Designing a minibinder against a CdiI immunity protein

A phenylalanine stands out from one helix of the target, a CdiI immunity protein domain-containing protein, on a surface that mixes nonpolar side chains with glutamates. The binder is a helical miniprotein of 87 residues. All structures and binding outcomes here are computational estimates, and none has been measured.

Target sequence: MCEYAFSSLNDVVSFAKFVSYAEDLPQLSELFEDEQSRENYRQIWFELEIVNALALSEWENEGRSVDWQTRWESGYKHDASELINELLRLLK

Starting binder sequence: PSPAERKKRRVAAILKHKIAKYLKDHAGTLSAETIRDLKSIMVQIQEIGDNPNGTVRDLYDLLYKHRDKHMLPVVRSVMRRSVGNLQ

Folding the sequences together gives this model.
């Protein structure tokens, strides 16, 4: 899971797929030490979902440019990386 | 302005735009209460954006507060359209 999470930071499309995958993990209570960690996970996931929606929206507004890598890295990647680190710390 | 302030202003502008577009696209199906609440959220986003002490975290906290009733449908509407085109 950690390798997938960090490799998803390579571009906006990979990140969007990871955010979708991560949405339902709280249904598996065995992934968490306690209910607080599971609820904190849901909150961090929602922050990832907002970053994802903003990045995808901007990418679409710019015509889904294949050369969007610089904007992803300068505008979104750092926030996504911090949130992924927080998210992973909440898993057993 | 600082890099953090520029980012906050950009995020606030994008969020306001997305909510406004969602309101326009769904005007015929949204309740009056939902329309009023989404417009109020847009005002609060503007206020955070204009406040020199406001942060991007304040924007995310505001959206999280309203997630189940308002913001999750707004976010999902944007994300589902974009993700549907990723194939």
């Amino acid at each position: 899971m950690c390798e997938y999470a960090f490799s998803s930071l390579n571009d906006v499309v990979s990140f969007a797929k990871f955010v979708s995958y991560a949405e339902d993990l709280p249904q598996l209570s065995e992934l968490f030490e306690d209910e607080q960690s599971r609820e904190n996970y849901r909150q961090i996931w929602f922050e990832l979902e907002i970053v994802n929606a903003l990045a995808l929206s901007e990418w679409e507004n710019e015509g889904r440019s294949v050369d969007w890598q610089t904007r992803w890295e300068s505008g979104y990647k750092h926030d996504a990386s911090e949130l992924i680190n927080e998210l992973l710390r909440l898993l057993k | 302005p600082s890099p953090a302030e520029r980012k906050k202003r950009r995020v606030a502008a994008i969020l306001k735009h997305k909510i406004a577009k969602y309101l326009k696209d769904h005007a015929g199906t949204l309740s009056a209460e939902t329309i009023r609440d989404l417009k109020s959220i847009m005002v609060q986003i503007q206020e955070i954006g204009d406040n020199p002490n406001g942060t991007v975290r304040d924007l995310y906290d505001l959206l999280y507060k309203h997630r189940d009733k308002h913001m999750l449908p707004v976010v999902r509407s944007v994300m589902r359209r974009s993700v549907g085109n990723l194939q």

Each design is made from the baseline, the best design so far, and compared with it. Substitutions carry forward only when a design becomes the baseline.

1. Does glutamine in place of Tyr64 on binder helix 3, with lysine in place of Met79 on helix 4, weaken the interaction? The starting binder has no reliable placement, so the old residues' contacts are unknown. No, the predicted interaction tightens greatly, and this becomes the baseline. Gln64 hydrogen-bonds to the backbone of target Gln43 and rests against that residue and Phe46. Lys79 forms a salt bridge with target Glu49, hydrogen-bonds to Ser20 and lies against Leu56. Both side chains combine polar pairing with packing, and either could account for the gain.

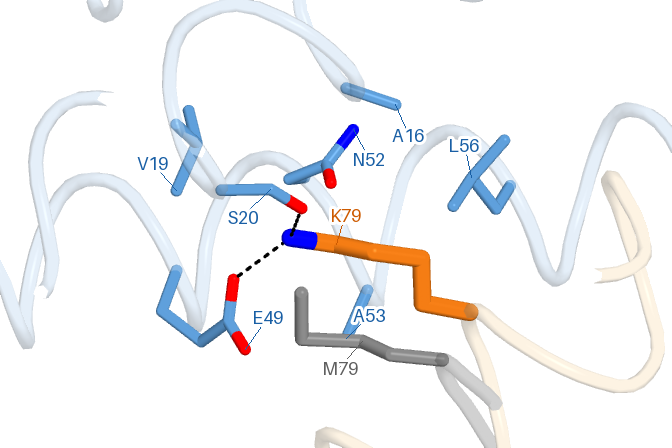
Lysine in place of Met79 near target Ser20, Glu49 and Leu56, with the old side chain gray, the new one orange and target residues blue. The close-ups each come from a single predicted structure, whose polar contacts are dashed; a bond that most other predictions lack is treated as absent in the text.

2. What verdict would you give tryptophan in place of Arg10, a helix 1 residue that forms a salt bridge with target Glu58? Unfavourable; predicted binding goes down. The tryptophan leans on Glu58 and hydrogen-bonds to target Tyr76, but contacts slip elsewhere, including the bond from binder Lys79 to target Ser20. A bulky neutral ring is probably a poor exchange for the charge pair.

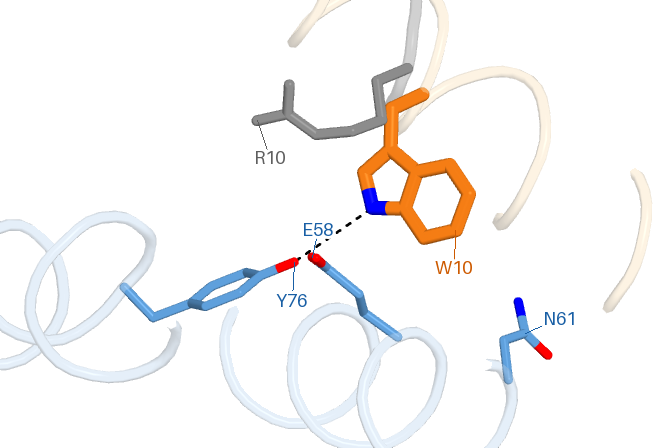
Tryptophan in place of Arg10, beside target Glu58, Asn61 and Tyr76.

3. Could serine in place of Tyr60, which lies on helix 3 against target Glu47 and Ile50, give the binder a tighter hold? No, the modelled hold is far looser. The binder can no longer be placed reliably. Serine keeps a hydroxyl but is presumably too short to cover the surface that tyrosine reaches.

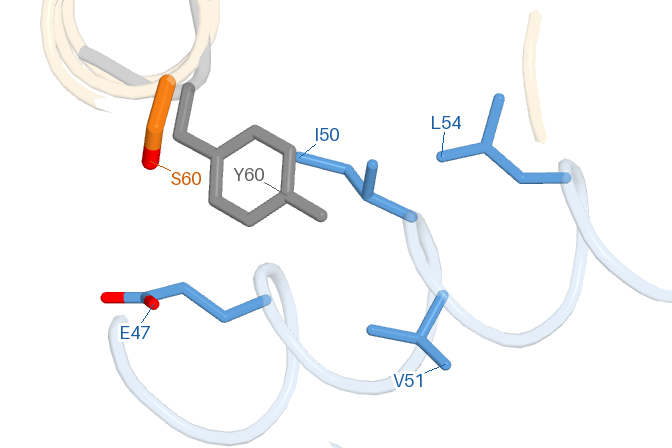
Serine in place of Tyr60, with target Glu47, Ile50, Val51 and Leu54.

4. How would you characterise the impact of tyrosine in place of Lys7 and phenylalanine in place of Val78? Lys7, on helix 1, pairs with target Asp79, while Val78, on helix 4, touches target Ala53. The bound state is predicted to be destabilised. Tyr7 trades the salt bridge for a hydrogen bond to the backbone of target Gly75, and Phe78 still reaches only Ala53. Binder Arg10 and Asp61 also come near like charges, target Arg71 and Glu47 respectively. Poorer charge matching or crowding could be responsible.

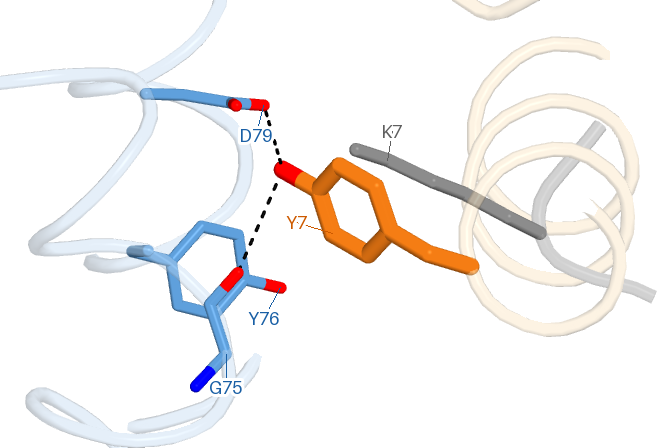
Tyrosine in place of Lys7, near target Gly75, Tyr76 and Asp79.

5. Does binding rise with phenylalanine in place of Tyr60 and glycine in place of Met71? Tyr60 covers target Glu47 and Ile50, and Met71, on helix 4, meets target Phe46. It doesn't; predicted binding falls steeply. The binder sits differently, with Phe60 against target Leu54 and Gly71 making no consistent contact. Glycine removes packing and tends to loosen helices, but its effect cannot be separated from the loss of the tyrosine hydroxyl.

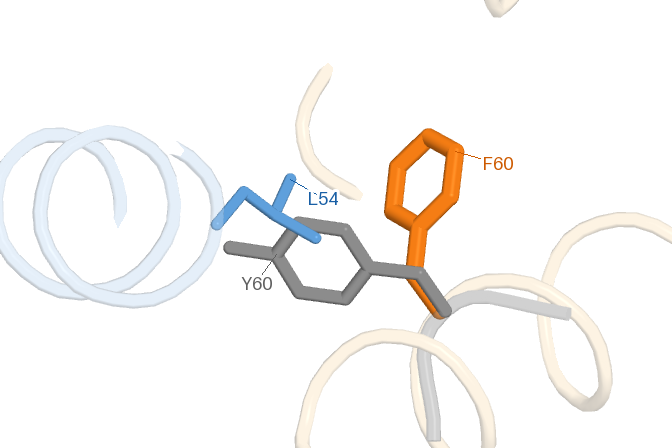
Phenylalanine in place of Tyr60 near target Leu54, with the designs overlaid.

6. Is phenylalanine in place of Leu63, which sits on helix 3 against target Phe46 and Ile50, an upgrade over the baseline? No, it is a large predicted downgrade, with no dependable bound arrangement. Both side chains are nonpolar, so the likely problem is shape: a rigid ring may not fit the space that leucine fills.

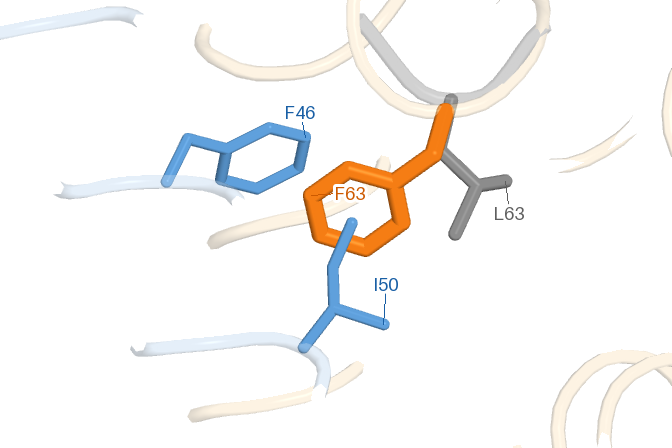
Phenylalanine in place of Leu63, overlaid on the baseline beside target Phe46 and Ile50.

7. Does serine in place of Leu72, a helix 4 residue resting on target Trp45 and Phe46, weaken the interaction? Yes, it greatly weakens the predicted interaction, and the binder's position becomes uncertain. A small polar side chain probably leaves these aromatic rings without the hydrophobic cover that leucine supplies.

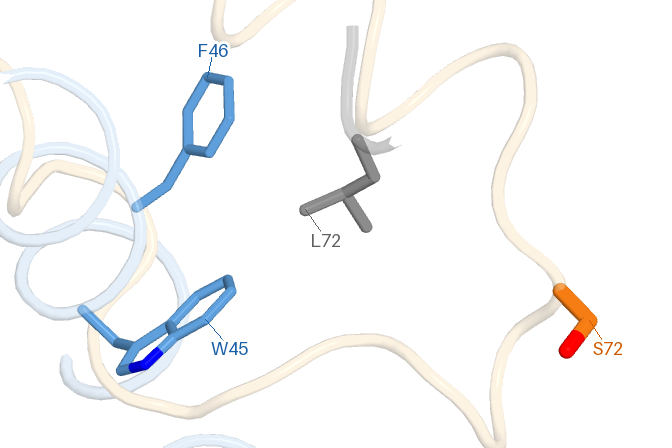
Serine in place of Leu72, overlaid on the baseline beside target Trp45 and Phe46.

8. What verdict would you give valine in place of Ser82? This helix 4 serine touches target Leu56, hydrogen-bonds to Glu60 and makes a backbone hydrogen bond to the target's Arg64. Favourable; predicted binding goes up sharply, and valine joins the baseline. Val82 keeps the backbone bond and nestles against target Leu56, Trp59 and Glu60. Burying nonpolar surface here seems to be worth more than the serine's bond to the glutamate.

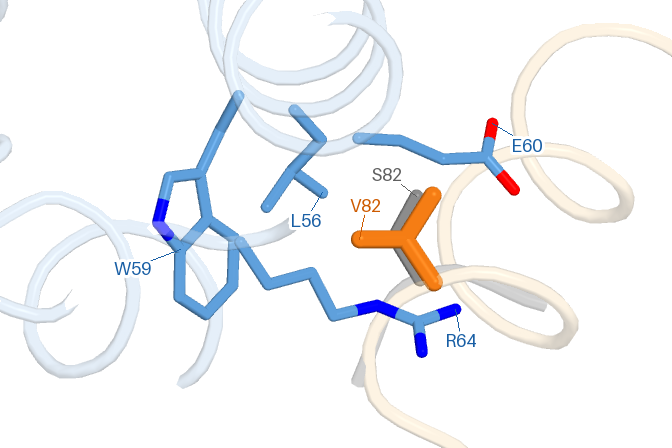
Valine in place of Ser82, among target Leu56, Trp59, Glu60 and Arg64.

9. Could isoleucine in place of Leu63, the neighbour of target Phe46 and Ile50, give a tighter hold? No, the computed hold is much looser. Ile63 touches the same residues, and binder Tyr60 even gains contact with target Leu54, so the contacts do not explain the drop. Branching next to the backbone may suit this helical position poorly.

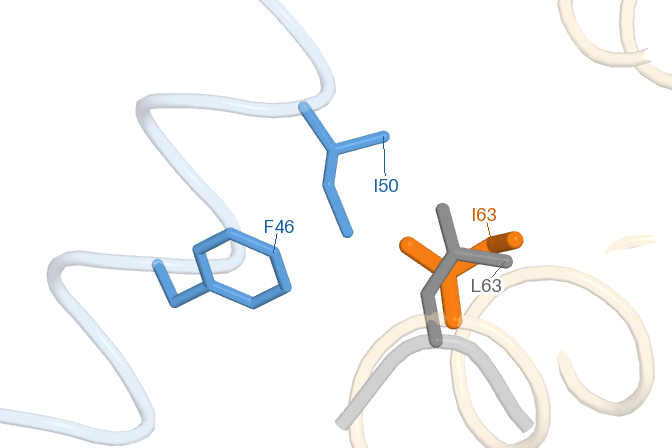
Isoleucine in place of Leu63, next to target Phe46 and Ile50.

10. How would you characterise the impact of phenylalanine in place of Lys79 and alanine in place of Val82? Lys79 engages target Ser20, Glu49 and Leu56, and Val82 meets target Leu56, Trp59, Glu60 and Arg64. The modelled bound state is strongly destabilised. Phe79 touches only target Ala53, while Ala82 loses target Trp59 and the backbone bond. A new salt bridge from binder Arg80 to target Glu23 apparently cannot offset the lost polar pairing and packing, though each substitution's share is unknown.

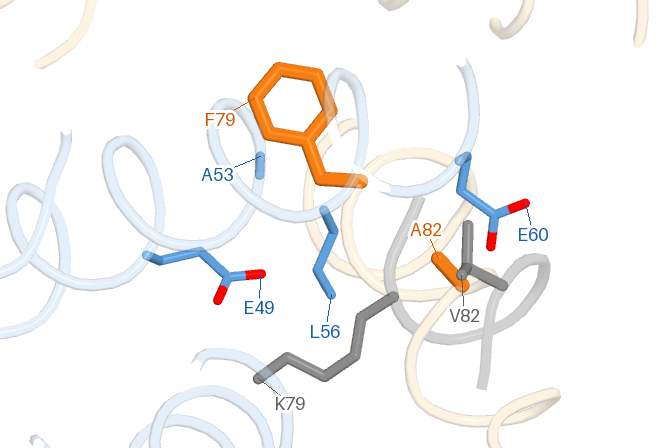
Phenylalanine in place of Lys79 and alanine in place of Val82, with the designs overlaid near target Glu49, Ala53, Leu56 and Glu60.

11. Does threonine in place of Ile14, together with arginine in place of Gln64, raise binding? Ile14, on helix 1, touches target Leu54, and Gln64 bonds to the backbone of target Gln43 while resting on Phe46. It doesn't; it lowers predicted binding a great deal. Thr14 still meets Leu54. The new arginine hydrogen-bonds to Gln43, though no longer to its backbone, and pairs with target Glu47, which loses contact with binder Tyr60. The cost may lie in this rearrangement or in setting polar threonine against a leucine.

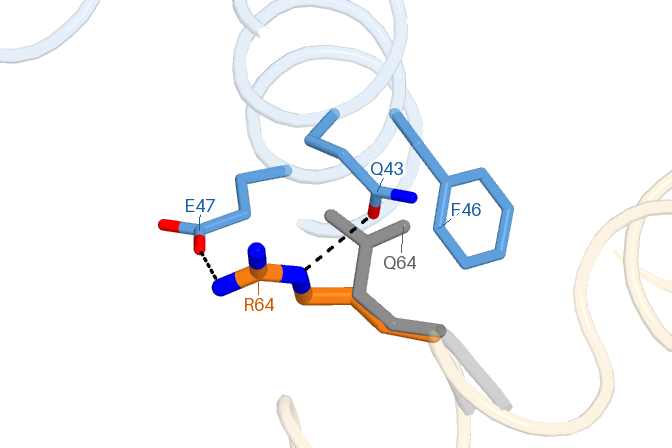
Arginine in place of Gln64, with target Gln43, Phe46 and Glu47.

12. Is asparagine in place of Gln64, with arginine in place of Leu86, an upgrade? Gln64 holds target Gln43 and Phe46, and Leu86, in the binder's tail, lies on target Ala16 and Lys17. No, it is a large downgrade in expected binding. Asn64 retains the backbone bond and adds a hydrogen bond to target Glu47, but Arg86 finds no steady partner, and binder Leu63 loses target Phe46. Releasing the tail's nonpolar contact is a plausible cause, although the shorter amide may contribute.

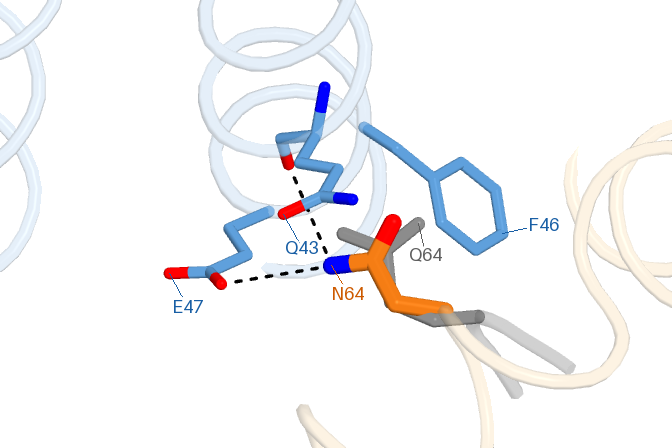
Asparagine in place of Gln64, with target Gln43, Phe46 and Glu47.

13. Does alanine in place of Arg67, with leucine in place of Val78, weaken the interaction? Arg67, in a binder loop, pairs with target Glu39 and leans on Phe46, while Val78 touches target Ala53. Yes, the predicted interaction is far weaker. No trustworthy placement emerges, so contacts cannot show whether the missing arginine or the bulkier residue at 78 matters more.

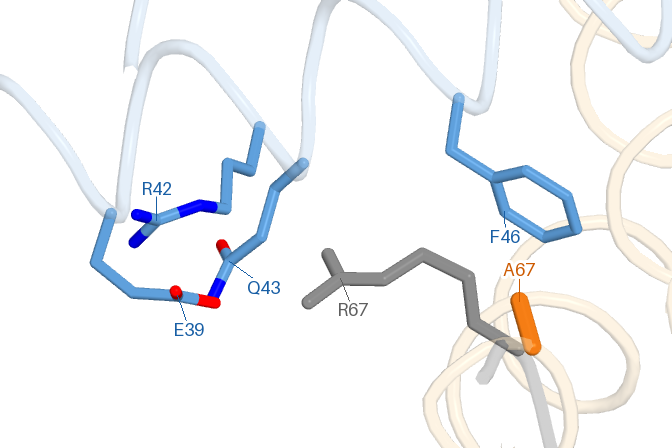
Alanine in place of Arg67, overlaid on the baseline near target Glu39, Arg42, Gln43 and Phe46.

14. What verdict would you give arginine in place of Gln64 combined with leucine in place of Val78? The glutamine contacts target Gln43 and Phe46, and the valine target Ala53. Unfavourable; computed binding goes down a long way. The arginine gains a salt bridge to target Glu47 but gives up the backbone bond, and both it and binder Leu63 lose Phe46. Leu78 reaches nothing beyond Ala53. Each substitution has now appeared in two poorer designs, which casts suspicion on both without isolating either.

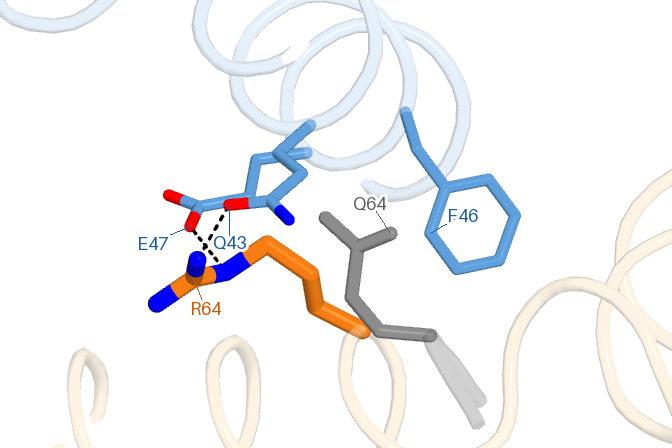
Arginine in place of Gln64, beside target Gln43, Phe46 and Glu47.

15. Could lysine in place of Gln64 and tyrosine in place of Arg67 tighten the hold? Both old residues border target Phe46, with Gln64 bonded to the backbone of target Gln43 and Arg67 paired with target Glu39. No, the predicted hold is far looser. Both new residues touch Phe46, and Lys64 pairs with target Glu47, but the earlier polar links disappear and binder Leu63 comes away from Phe46. A salt bridge from position 64 again seems a poor substitute for glutamine's fit, though the tyrosine may share the blame.

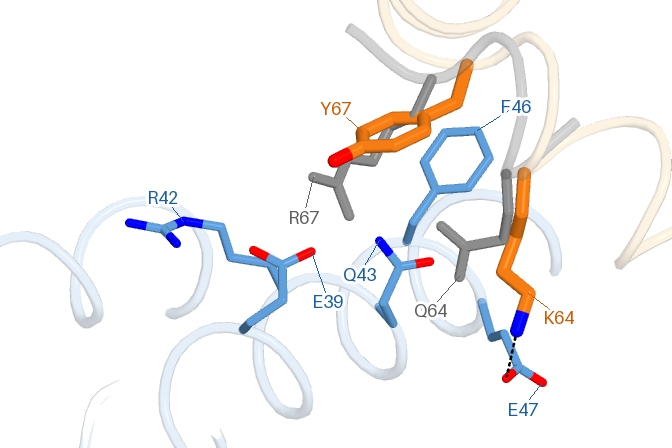
Lysine in place of Gln64 and tyrosine in place of Arg67, near target Glu39, Gln43, Phe46 and Glu47.

16. How would you characterise the impact of phenylalanine in place of Val75, which faces target Glu49 and Ala53 from helix 4? The modelled bound state is stabilised, and this becomes the baseline. Phe75 keeps those neighbours and extends to target Phe46 and Ile50. Binder Val82 gains packing against target Arg64, while binder Val78 leaves Ala53. The ring probably fills space over the nonpolar patch that valine is too short to reach.

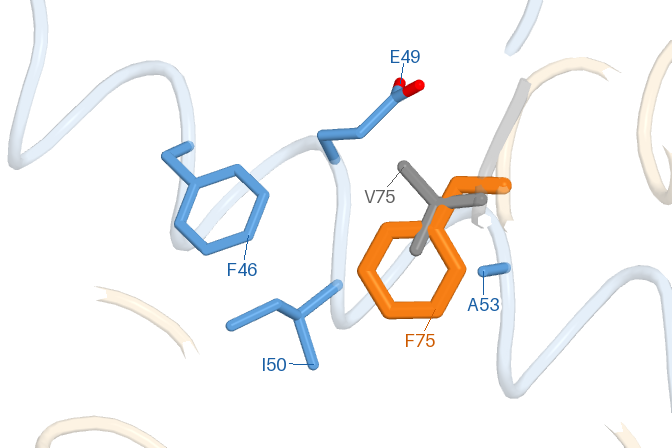
Phenylalanine in place of Val75, among target Phe46, Glu49, Ile50 and Ala53.

17. Does methionine in place of Leu63, still against target Phe46 and Ile50, raise binding? It doesn't; predicted binding is about flat, and leucine stays. Met63 keeps the same partners, while binder Val82 loses its packing against target Arg64. Flexible methionine can probably mimic leucine's shape better than phenylalanine or isoleucine can, although those belong to earlier baselines.

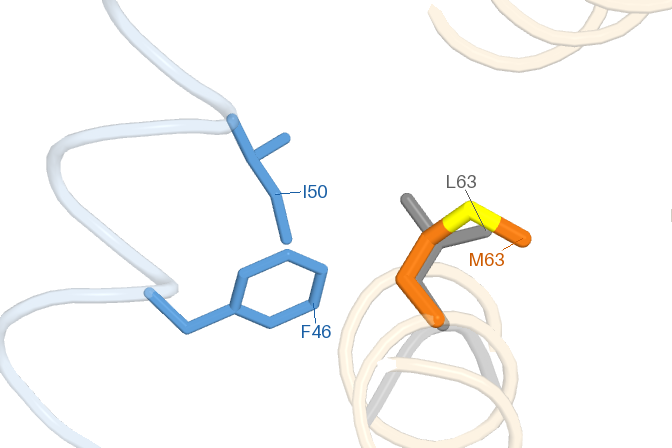
Methionine in place of Leu63, next to target Phe46 and Ile50.

18. Is isoleucine in place of Lys18, with alanine in place of Arg67, an upgrade? Lys18, on helix 1, touches target Ser57 and pairs with Glu60, while Arg67 pairs with target Glu39 and touches Phe46. Yes, it is a predicted upgrade, and both substitutions are kept. Ile18 lies against target Ala53 and Ser57, and Ala67 still meets Phe46. Added nonpolar packing may outweigh the lost salt bridges, though neither substitution can be credited alone. Alanine is tolerated at 67 here, which points toward Leu78 as the trouble in design 13, albeit on a different baseline.

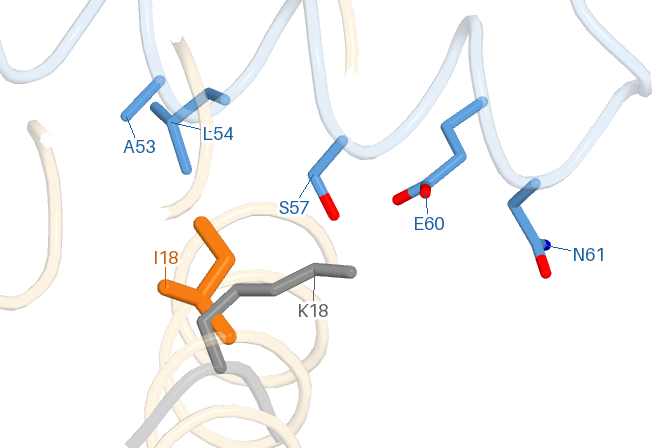
Isoleucine in place of Lys18, near target Ala53, Leu54, Ser57 and Glu60.

Design 18 is the best overall, with a confidently modelled interface and far better predicted binding than the start. It carries Ile18, Gln64, Ala67, Phe75, Lys79 and Val82.

Final binder sequence: PSPAERKKRRVAAILKHIIAKYLKDHAGTLSAETIRDLKSIMVQIQEIGDNPNGTVRDLYDLLQKHADKHMLPVFRSVKRRVVGNLQ

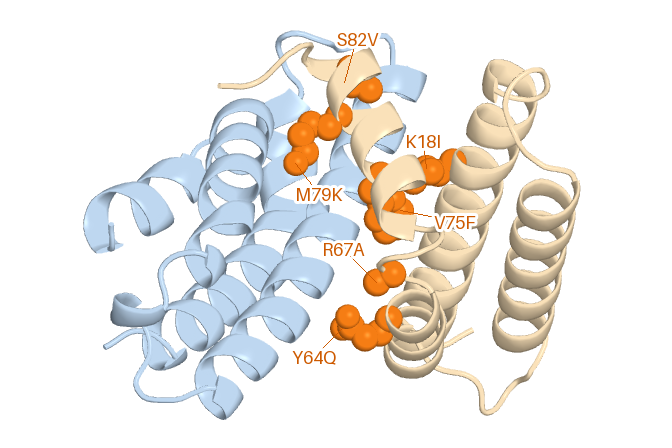
The whole final complex, with the target pale blue, the binder pale orange and the side chains that differ from the start as orange spheres.

The predictions favour a binder that covers the target's nonpolar strip around Trp45, Phe46, Ile50 and Ala53 with well-fitted side chains: tyrosine at binder position 60, leucine or methionine at 63, leucine at 72 and phenylalanine at 75. Valine at 82 extends that cover to target Leu56 and Trp59, while nonpolar residues at 14, 18, 71 and 86 make further contacts whose individual worth is less certain.

Among polar residues, the predictions favour glutamine at 64 for the backbone of target Gln43 together with lysine at 79 for target Glu49 and Ser20, and arginine at 10 for target Glu58. They disfavour serine at 60 or 72, phenylalanine or isoleucine at 63 and, judging only from paired substitutions, larger residues at 78 or a positive charge at 64. Despite the target's many glutamates, a new salt bridge does not guarantee better predicted binding, and the gains traceable to a single substitution come with added nonpolar packing.